# Reshaping a Nanobody Against Nitrate Reductase, One Mutant at a Time

The target was nitrate reductase from *Leptospira*, an enzyme of the family that converts nitrate to nitrite. The sequence used here may be only one domain of it.

Target sequence: MGEDHTIKAHQHGWNSVAKIKLSDGFPFHPKLSSWFSDYSKIPASTEIEVLEVSCGEASCPTEETLFVWEESGFGRREFRISRKKEKISKMDMDLSWKKFSS

The binder was a nanobody, a single antibody domain that meets its target mostly through three loops, CDR1, CDR2 and CDR3.

Starting nanobody sequence: QVQLVESGGGLVQPGGSLRLSCAASRSLSDFYAVGWYRQAPGKERESVASHLDDGSIVYADSVKGRFTISRDNAKNTVYLQMNSLKPEDTAVYYCTTLDKRTGELSWGQGTQVTVSS

Modelled complex:
């Protein structure tokens, strides 16, 4: 999980903000579904759950997005990007996927 | 659940304009996102414009500068102003909502927009 190592006095939670088929795309980011499809190669009908960091501390600087899906042969997959879901760049995607897939 | 009713589609010449409307059966404050998707013949659906609950607005690159999303919270209505229309904008346009509590994406029936001479 993507933890904020600069603020160790509290725990981060996750708020589910969407459950969307990959083929439907994401209303918060027009390019992300295409990038996700290109990297993951999962069926377009796969439902992706999107979660955002939930933090009870006003000073928490963490901006993270978590993608969760079920994938044949792998089970539950959890892919994390250290970026607010609307602001994910192609570079954010590339670097995060390289880390996830290694 | 939400009922979404689109209107305003039609046939228009290249360079023309159309305004789409979507009436929702619930308060727009119930949704993380309200907006528009489209599906052209033989293509996958794509998000076109979204108005997020924090006030931010997201557009597909292909429509930036030509399309404007807006909303009227008192009327539970979302609009898409489409200017400088091109043949590649031809599609069925769907009003969509992303429910804050369930994460469910909901769709209207769609309205046809055809851009052709």
């Amino acid at each position: 999980m993507g933890e904020d190592h600069t603020i160790k006095a509290h725990q981060h939670g996750w708020n589910s903000v969407a459950k969307i088929k990959l083929s439907d795309g994401f209303p918060f980011h027009p390019k992300l579904s295409s990038w996700f499809s290109d990297y993951s190669k999962i069926p377009a009908s796969t439902e992706i759950e999107v979660l955002e960091v939930s933090c009870g501390e006003a000073s928490c600087p963490t901006e993270e997005t978590l993608f969760v899906w079920e994938e044949s042969g792998f089970g539950r997959r959890e892919f994390r990007i250290s970026r607010k879901k609307e602001k994910i760049s192609k570079m954010d995607m590339d670097l995060s996927w390289k880390k996830f897939s290694s | 659940q939400v009922q979404l009713v689109e209107s305003g589609g039609g046939l228009v010449q290249p360079g023309g304009s159309l305004r789409l409307s979507c009436a929702a059966s619930r308060s727009l404050s119930d949704f993380y996102a309200v907006g528009w998707y489209r599906q052209a013949p033989g293509k996958e659906r794509e998000s076109v414009a979204s108005h997020l609950d924090d006030g931010s607005i997201v557009y597909a690159d292909s429509v930036k500068g030509r399309f404007t999303i807006s909303r009227d919270n008192a009327k539970n209505t979302v609009y898409l102003q489409m200017n400088s229309l091109k043949p590649e904008d031809t599609a069925v346009y769907y009003c969509t909502t992303l429910d804050k509590r369930t994460g469910e994406l909901s769709w209207g029936q769609g309205t046809q927009v055809t851009v052709s001479s």

Residues are numbered sequentially along each chain. Structures and outcomes alike were computed by a prediction model, not measured, so whether any of these designs really binds is unknown.

The starting nanobody sat on a mixed patch of the target. At its center was a loop with P27, F28 and P30, greasy and fairly rigid. On one side ran a strand with A18, K19 and I20; on the other lay the helix residues K85 and E86. D24 and K31 added charge near the loop. CDR1 and CDR2 covered the loop and helix, while CDR3 lay along the strand.

Each mutant below was built on the running best and compared with it. Try guessing each outcome before reading on.

## 1. V58T

V58, in the binder's CDR2, packed against F28 and P30 of the target. The swap to threonine kept a similar size but added a hydroxyl group.

Here's what V58T was predicted to do to this binder: it lowered affinity, by a large margin. The running best stayed as it was. The model could not place T58 reliably, so there were no new contacts to read. A likely reason is that a polar group suits this greasy pocket poorly.

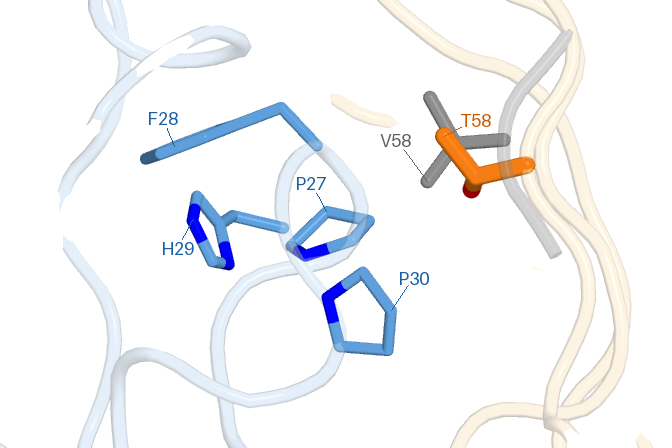
V58T beside target residues P27, F28, H29 and P30, with the old side chain in gray, the new one in orange and the target in blue. Dashes in these pictures mark polar contacts in a single prediction; a bond that most other predictions lack is treated as absent in the text.

## 2. L98P and G103Q

Both swaps fell in CDR3. L98 packed on the target's A18 and I20, and G103 made a backbone-to-backbone hydrogen bond with K19.

Per the run, the pair appeared to compromise predicted binding, and the running best was kept. Neither new residue had a dependable position. Proline is rigid and may have disturbed the loop, but the two swaps were never separated here.

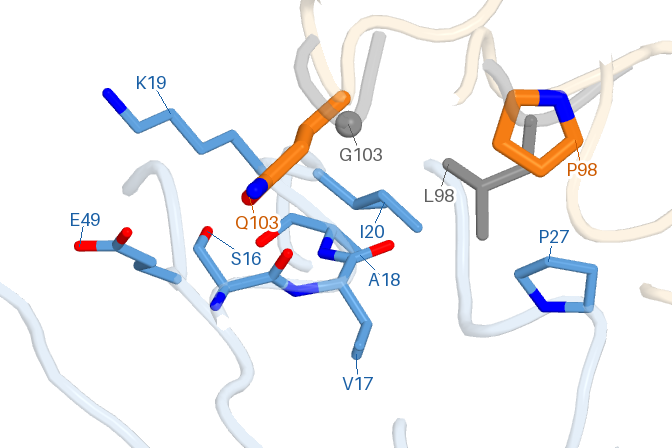
L98P and G103Q laid onto the earlier pose, near target residues A18, K19, I20 and P27.

## 3. Y32R

Y32, in CDR1, hydrogen-bonded to the target's K85 and E86 and packed on K85. The swap replaced its aromatic ring with a long, positively charged chain.

There was reason to expect that Y32R made binding to the target stronger, and the predicted gain was large. This mutant became the running best. R32 left the helix residues and packed on V17 instead, while the binder's L105 gained contact with P27. Hydrogen bonds were lost along the way, so the contacts do not fully explain the size of the gain.

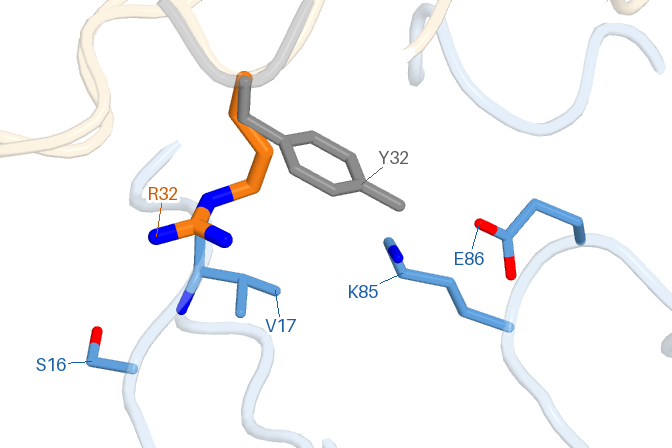
Y32R beside target residues S16, V17, K85 and E86.

## 4. L52R

L52, in CDR2, now packed on the target's F28 and E86. The swap put a positive charge within reach of a negative one.

If L52R were applied to the binder, binding would be predicted to go down, and steeply. The running best did not change. R52 had no trustworthy placement, so no salt bridge to E86 could be claimed. Probably the charged chain was a poor substitute for leucine against F28.

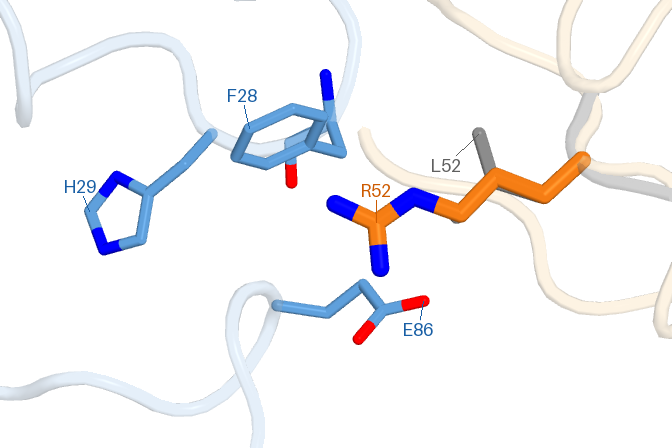
L52R laid onto the earlier pose, near target residues F28, H29 and E86.

## 5. R32I and L98M

This mutant revisited CDR1 and CDR3 together. R32 packed on the target's V17; L98 packed on A18, I20 and P27.

In our computational screen, the pair was predicted to weaken binding severely, so the running best held. Neither new side chain was placed with confidence. Both replacements are greasy, so a simple loss of hydrophobic character does not account for the drop, and the contacts offer no other explanation.

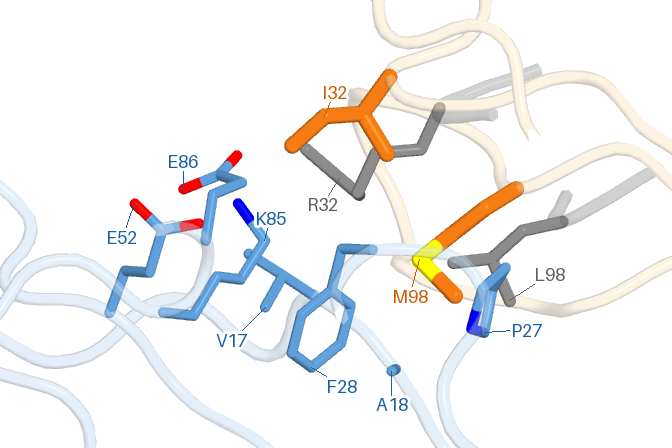
R32I and L98M near target residues V17, A18, P27 and K85.

## 6. A33V

A33, in CDR1, packed on the target's P27. The swap kept the side chain greasy but made it larger.

Here's what A33V was predicted to do to this binder: it raised affinity, by a plain margin, and this mutant became the running best. V33 still packed on P27, while S50 lost its own packing there but kept a hydrogen bond to the P27 backbone. The likely reason is that valine offers P27 more greasy surface than alanine.

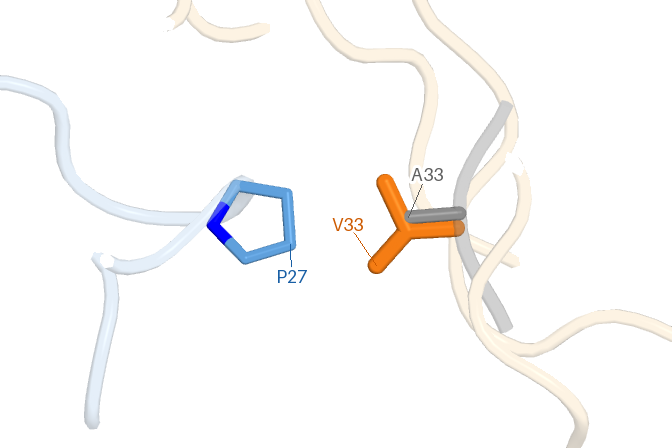
A33V against target residue P27.

## 7. S50K

S50, in CDR2, used its small side chain to hydrogen-bond to the backbone of the target's P27. The swap brought in a long, positively charged chain.

Per the run, S50K appeared to compromise predicted binding badly, and the running best was retained. K50 could not be positioned with any certainty. Lysine's bulk and charge were probably hard to fit where a small serine had sat against the loop.

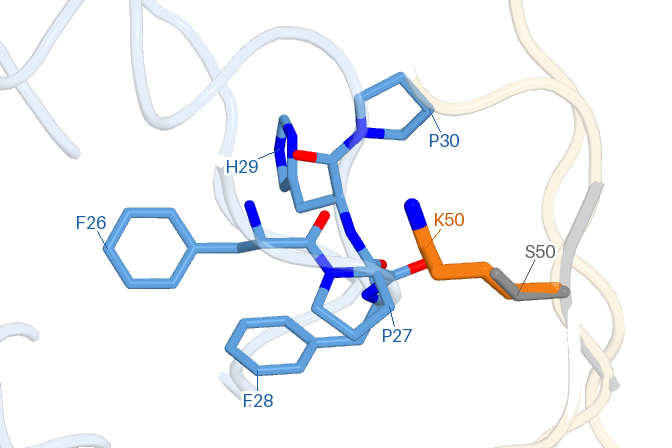
S50K laid onto the earlier pose, near target residues P27, F28 and P30.

## 8. S56T and G103R

S56, in CDR2, only grazed the target's E86. G103, in CDR3, had no side chain to offer, but its backbone hydrogen-bonded to the backbone of K19.

There was reason to expect that the pair made binding to the target stronger, by a plain predicted margin. Both swaps were carried forward in the new running best. T56 still only grazed E86. R103 kept the backbone bond and added a hydrogen bond to S16, a salt bridge with E49 and packing along S16, V17, A18 and K19, despite sitting near K19's like charge. L52 lost its contact with E86. The new contacts point to R103 as the likelier source of the gain, though the pair was not split.

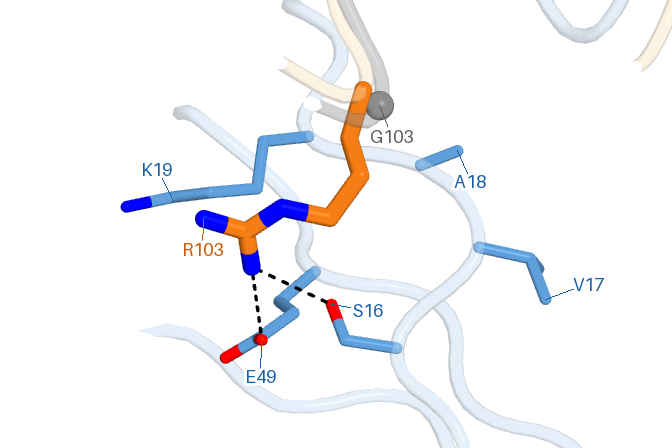
G103R beside target residues S16, V17, A18, K19 and E49.

## 9. V58F

V58 still packed on the target's F28 and P30. This swap kept the position greasy but introduced a large aromatic ring.

If V58F were applied to the binder, binding would be predicted to go down, plainly though not drastically. The running best stayed. F58 kept both contacts and added E86, and L52 and L98 also gained contacts. In exchange, Y37 lost its hydrogen bond to the G25 backbone, S47 lost one to the P27 backbone, and A60 came off P30. The ring was probably too bulky to fit without disturbing its neighbors.

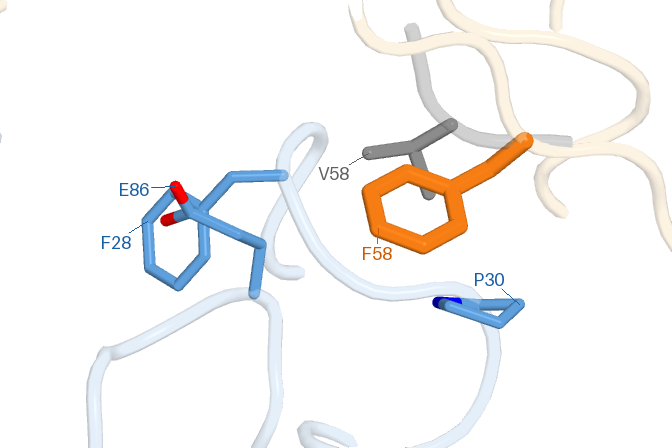
V58F beside target residues F28, P30 and E86.

## 10. L98V and L105V

Two CDR3 leucines were shortened together. L98 packed on the target's A18 and I20, and L105 on I20, D24 and P27.

In our computational screen, the pair was predicted to weaken binding by a large margin, and neither swap was kept. Both valines lacked a reliable placement. The shorter side chains may have left the greasy surface around I20 less well covered, but which one mattered more cannot be told.

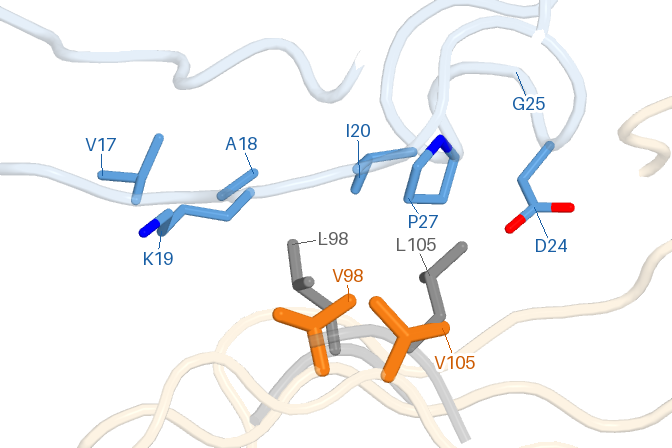
L98V and L105V laid onto the earlier pose, near target residues A18, I20, D24 and P27.

## 11. L52K and R103Y

L52 packed on the target's F28. R103 held its hydrogen bond to S16, its salt bridge with E49 and its packing along the strand.

Here's what the pair was predicted to do to this binder: it lowered affinity greatly. The running best survived. The model settled on no clear position for either residue. Tyrosine cannot form arginine's salt bridge with E49, and lysine puts a charge by F28; either could have contributed.

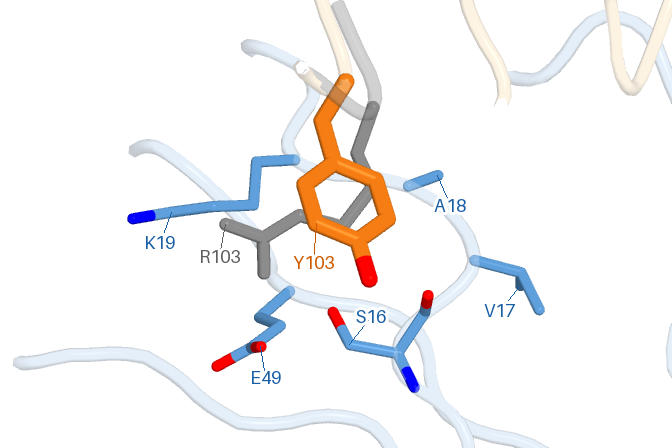
R103Y laid onto the earlier pose, near target residues S16, V17, K19 and E49.

## 12. E104R

E104, in CDR3, made only slight contact with the target's K19. The swap reversed its charge.

Per the run, E104R appeared to be neutral for predicted binding, so the running best was left alone. R104 packed on K19 and formed a salt bridge with E47, but it also brought a like charge close to K19. The attraction and the repulsion may roughly have canceled.

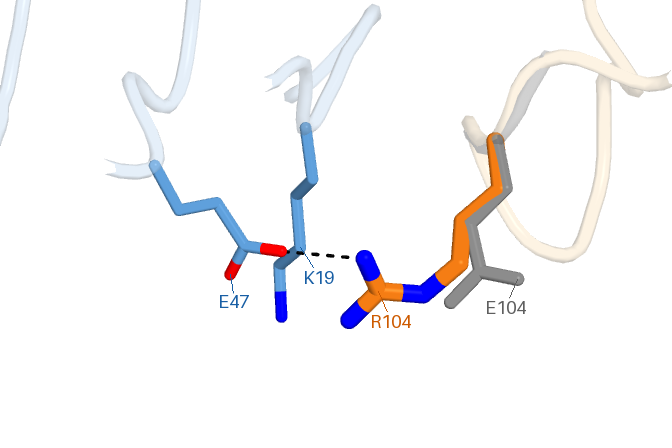
E104R beside target residues K19 and E47.

## 13. R32V

R32 packed on the target's V17. The swap removed its charge and much of its length.

There was reason to expect that R32V made binding to the target neither stronger nor weaker, so the running best kept R32. V32 only skimmed V17, while L52 regained contact with E86. This suggests that arginine's charge was not essential here.

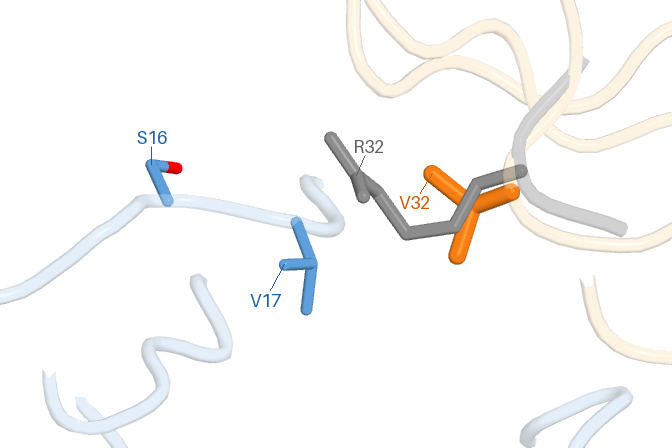
R32V beside target residues S16 and V17.

## 14. S50G

S50 still hydrogen-bonded to the backbone of the target's P27. Glycine removed the side chain that made this bond.

If S50G were applied to the binder, binding would be predicted to stay flat, and the running best was unchanged. G50 hardly met P27, and S47 lost its hydrogen bond to the P27 backbone. In return, S47 packed on P30, L52 on E86 and D61 on K31. These gains may have offset the losses.

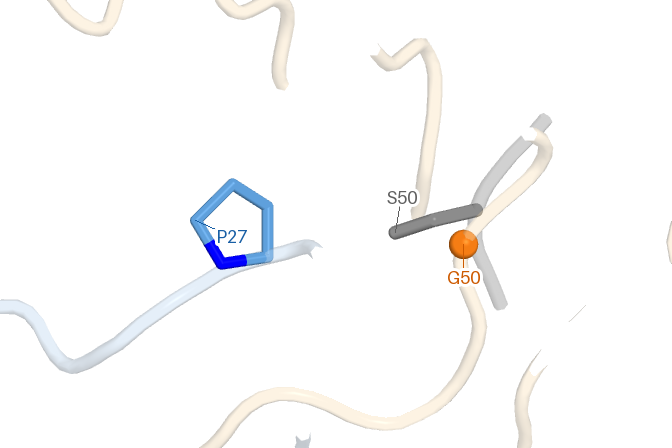
S50G beside target residue P27.

## 15. L98I and R103K

L98 packed on the target's A18 and I20, and R103 kept its full set of strand contacts. Both swaps were conservative: one greasy for greasy, one positive for positive.

In our computational screen, the pair was predicted to weaken binding by a plain margin, and the running best remained. I98 kept its contacts and added P27. K103 kept its packing and backbone bond but lost the hydrogen bond to S16 and the salt bridge with E49. S50 and T56 gained contacts, while L105 came away from I20 and P27. Losing those polar links probably hurt, though L98I may share the blame.

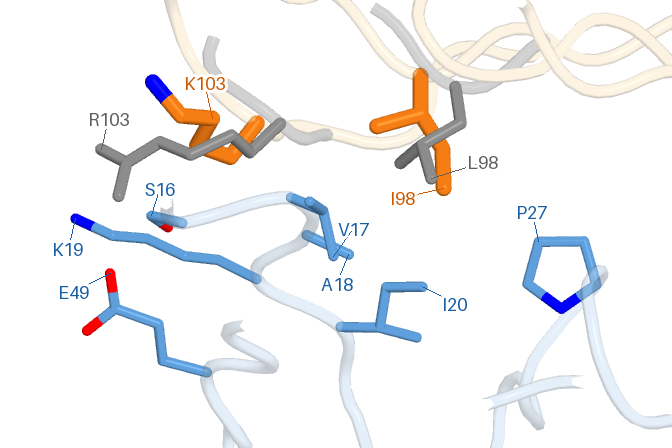
L98I and R103K beside target residues S16, A18, I20 and E49.

## 16. V58I and L98R

V58 packed on the target's F28 and P30, and L98 on A18 and I20. One swap slightly enlarged a greasy side chain; the other replaced one with a charge.

Here's what the pair was predicted to do to this binder: it lowered affinity heavily. The running best was untouched. Neither residue could be located with confidence. Placing a charge against A18 and I20 is the more obvious problem, but V58I was not tested alone.

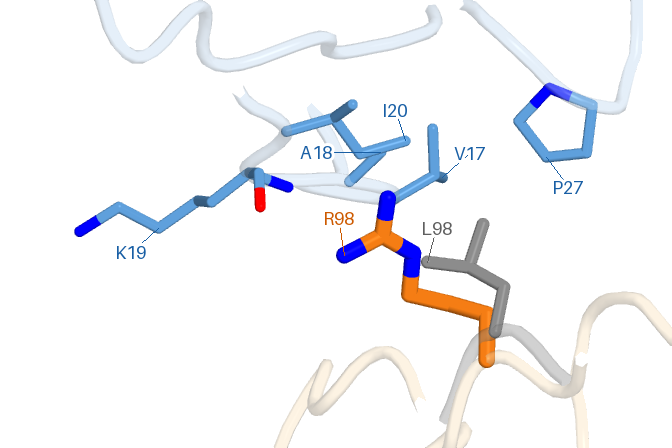
L98R laid onto the earlier pose, near target residues V17, A18, I20 and P27.

## 17. R103W and E104W

R103 bonded to the target's S16 and E49 and packed along the strand, while its neighbor E104 scarcely met K19. Both became large aromatic residues.

Per the run, the pair appeared to compromise predicted binding by a large margin, and the running best stood. Neither tryptophan had a settled position. Tryptophan cannot replace arginine's salt bridge with E49, which may explain part of the loss.

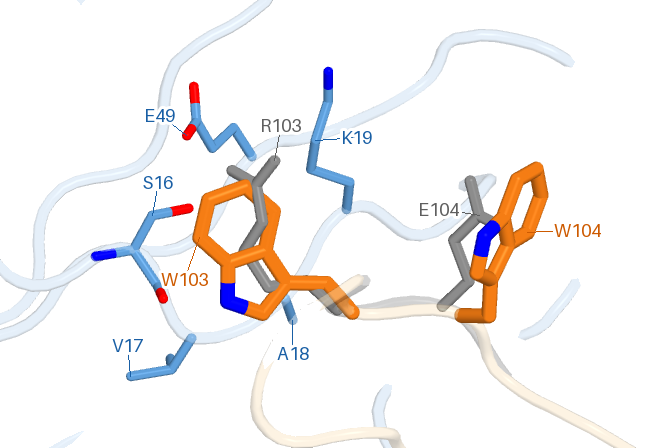
R103W and E104W laid onto the earlier pose, near target residues S16, V17, K19 and E49.

## The final design

The overall best was the mutant from trial 8, carrying Y32R, A33V, S56T and G103R. Its predicted binding was far stronger than the starting design's.

Final nanobody sequence: QVQLVESGGGLVQPGGSLRLSCAASRSLSDFRVVGWYRQAPGKERESVASHLDDGTIVYADSVKGRFTISRDNAKNTVYLQMNSLKPEDTAVYYCTTLDKRTRELSWGQGTQVTVSS

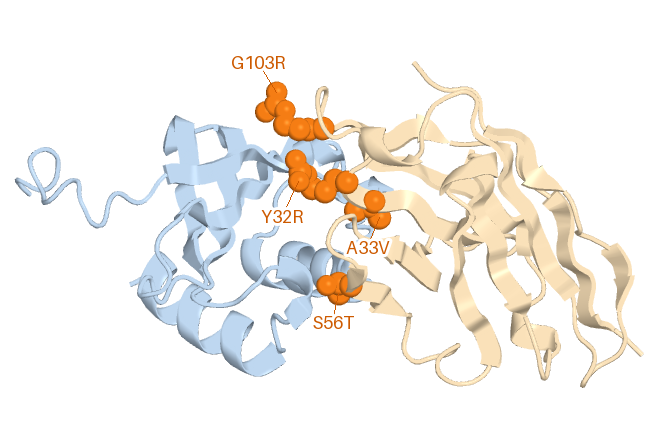
The whole final complex, with the target in pale blue, the binder in pale orange and the side chains that differ from the start as orange spheres.

## What this target wants from a binder

The predictions favor greasy side chains of the right size over the target's central loop. At position 58, valine beat both polar threonine and bulky phenylalanine against F28 and P30. At 33, valine beat alanine against P27. Leucine at 52 is best kept: arginine there was predicted to be very costly, and lysine also failed, though alongside another swap.

Position 50 wants something small. Serine and glycine were predicted to be equivalent, while lysine fared far worse.

Along the strand, the predictions favor arginine at 103, where it can reach S16 and E49. Glutamine, tyrosine, lysine and tryptophan all appeared in weaker mutants, but always with a second swap, so this lesson is likely rather than isolated. The same caution applies to leucine at 98: proline, methionine, valine, isoleucine and arginine all came in losing pairs.

Position 32 did better without its original tyrosine. Arginine and valine were predicted to be equal there, so its charge seems optional. Position 104 tolerated a charge reversal, suggesting that it carries little of the interface. Y37, which bonds to the backbone of D24 and G25, and D61, which pairs with K31, were never changed; their contacts are a reason to keep them, not proof that they matter.

Above all, avoid placing charge or excess bulk against the greasy loop, and test paired swaps separately before trusting either one.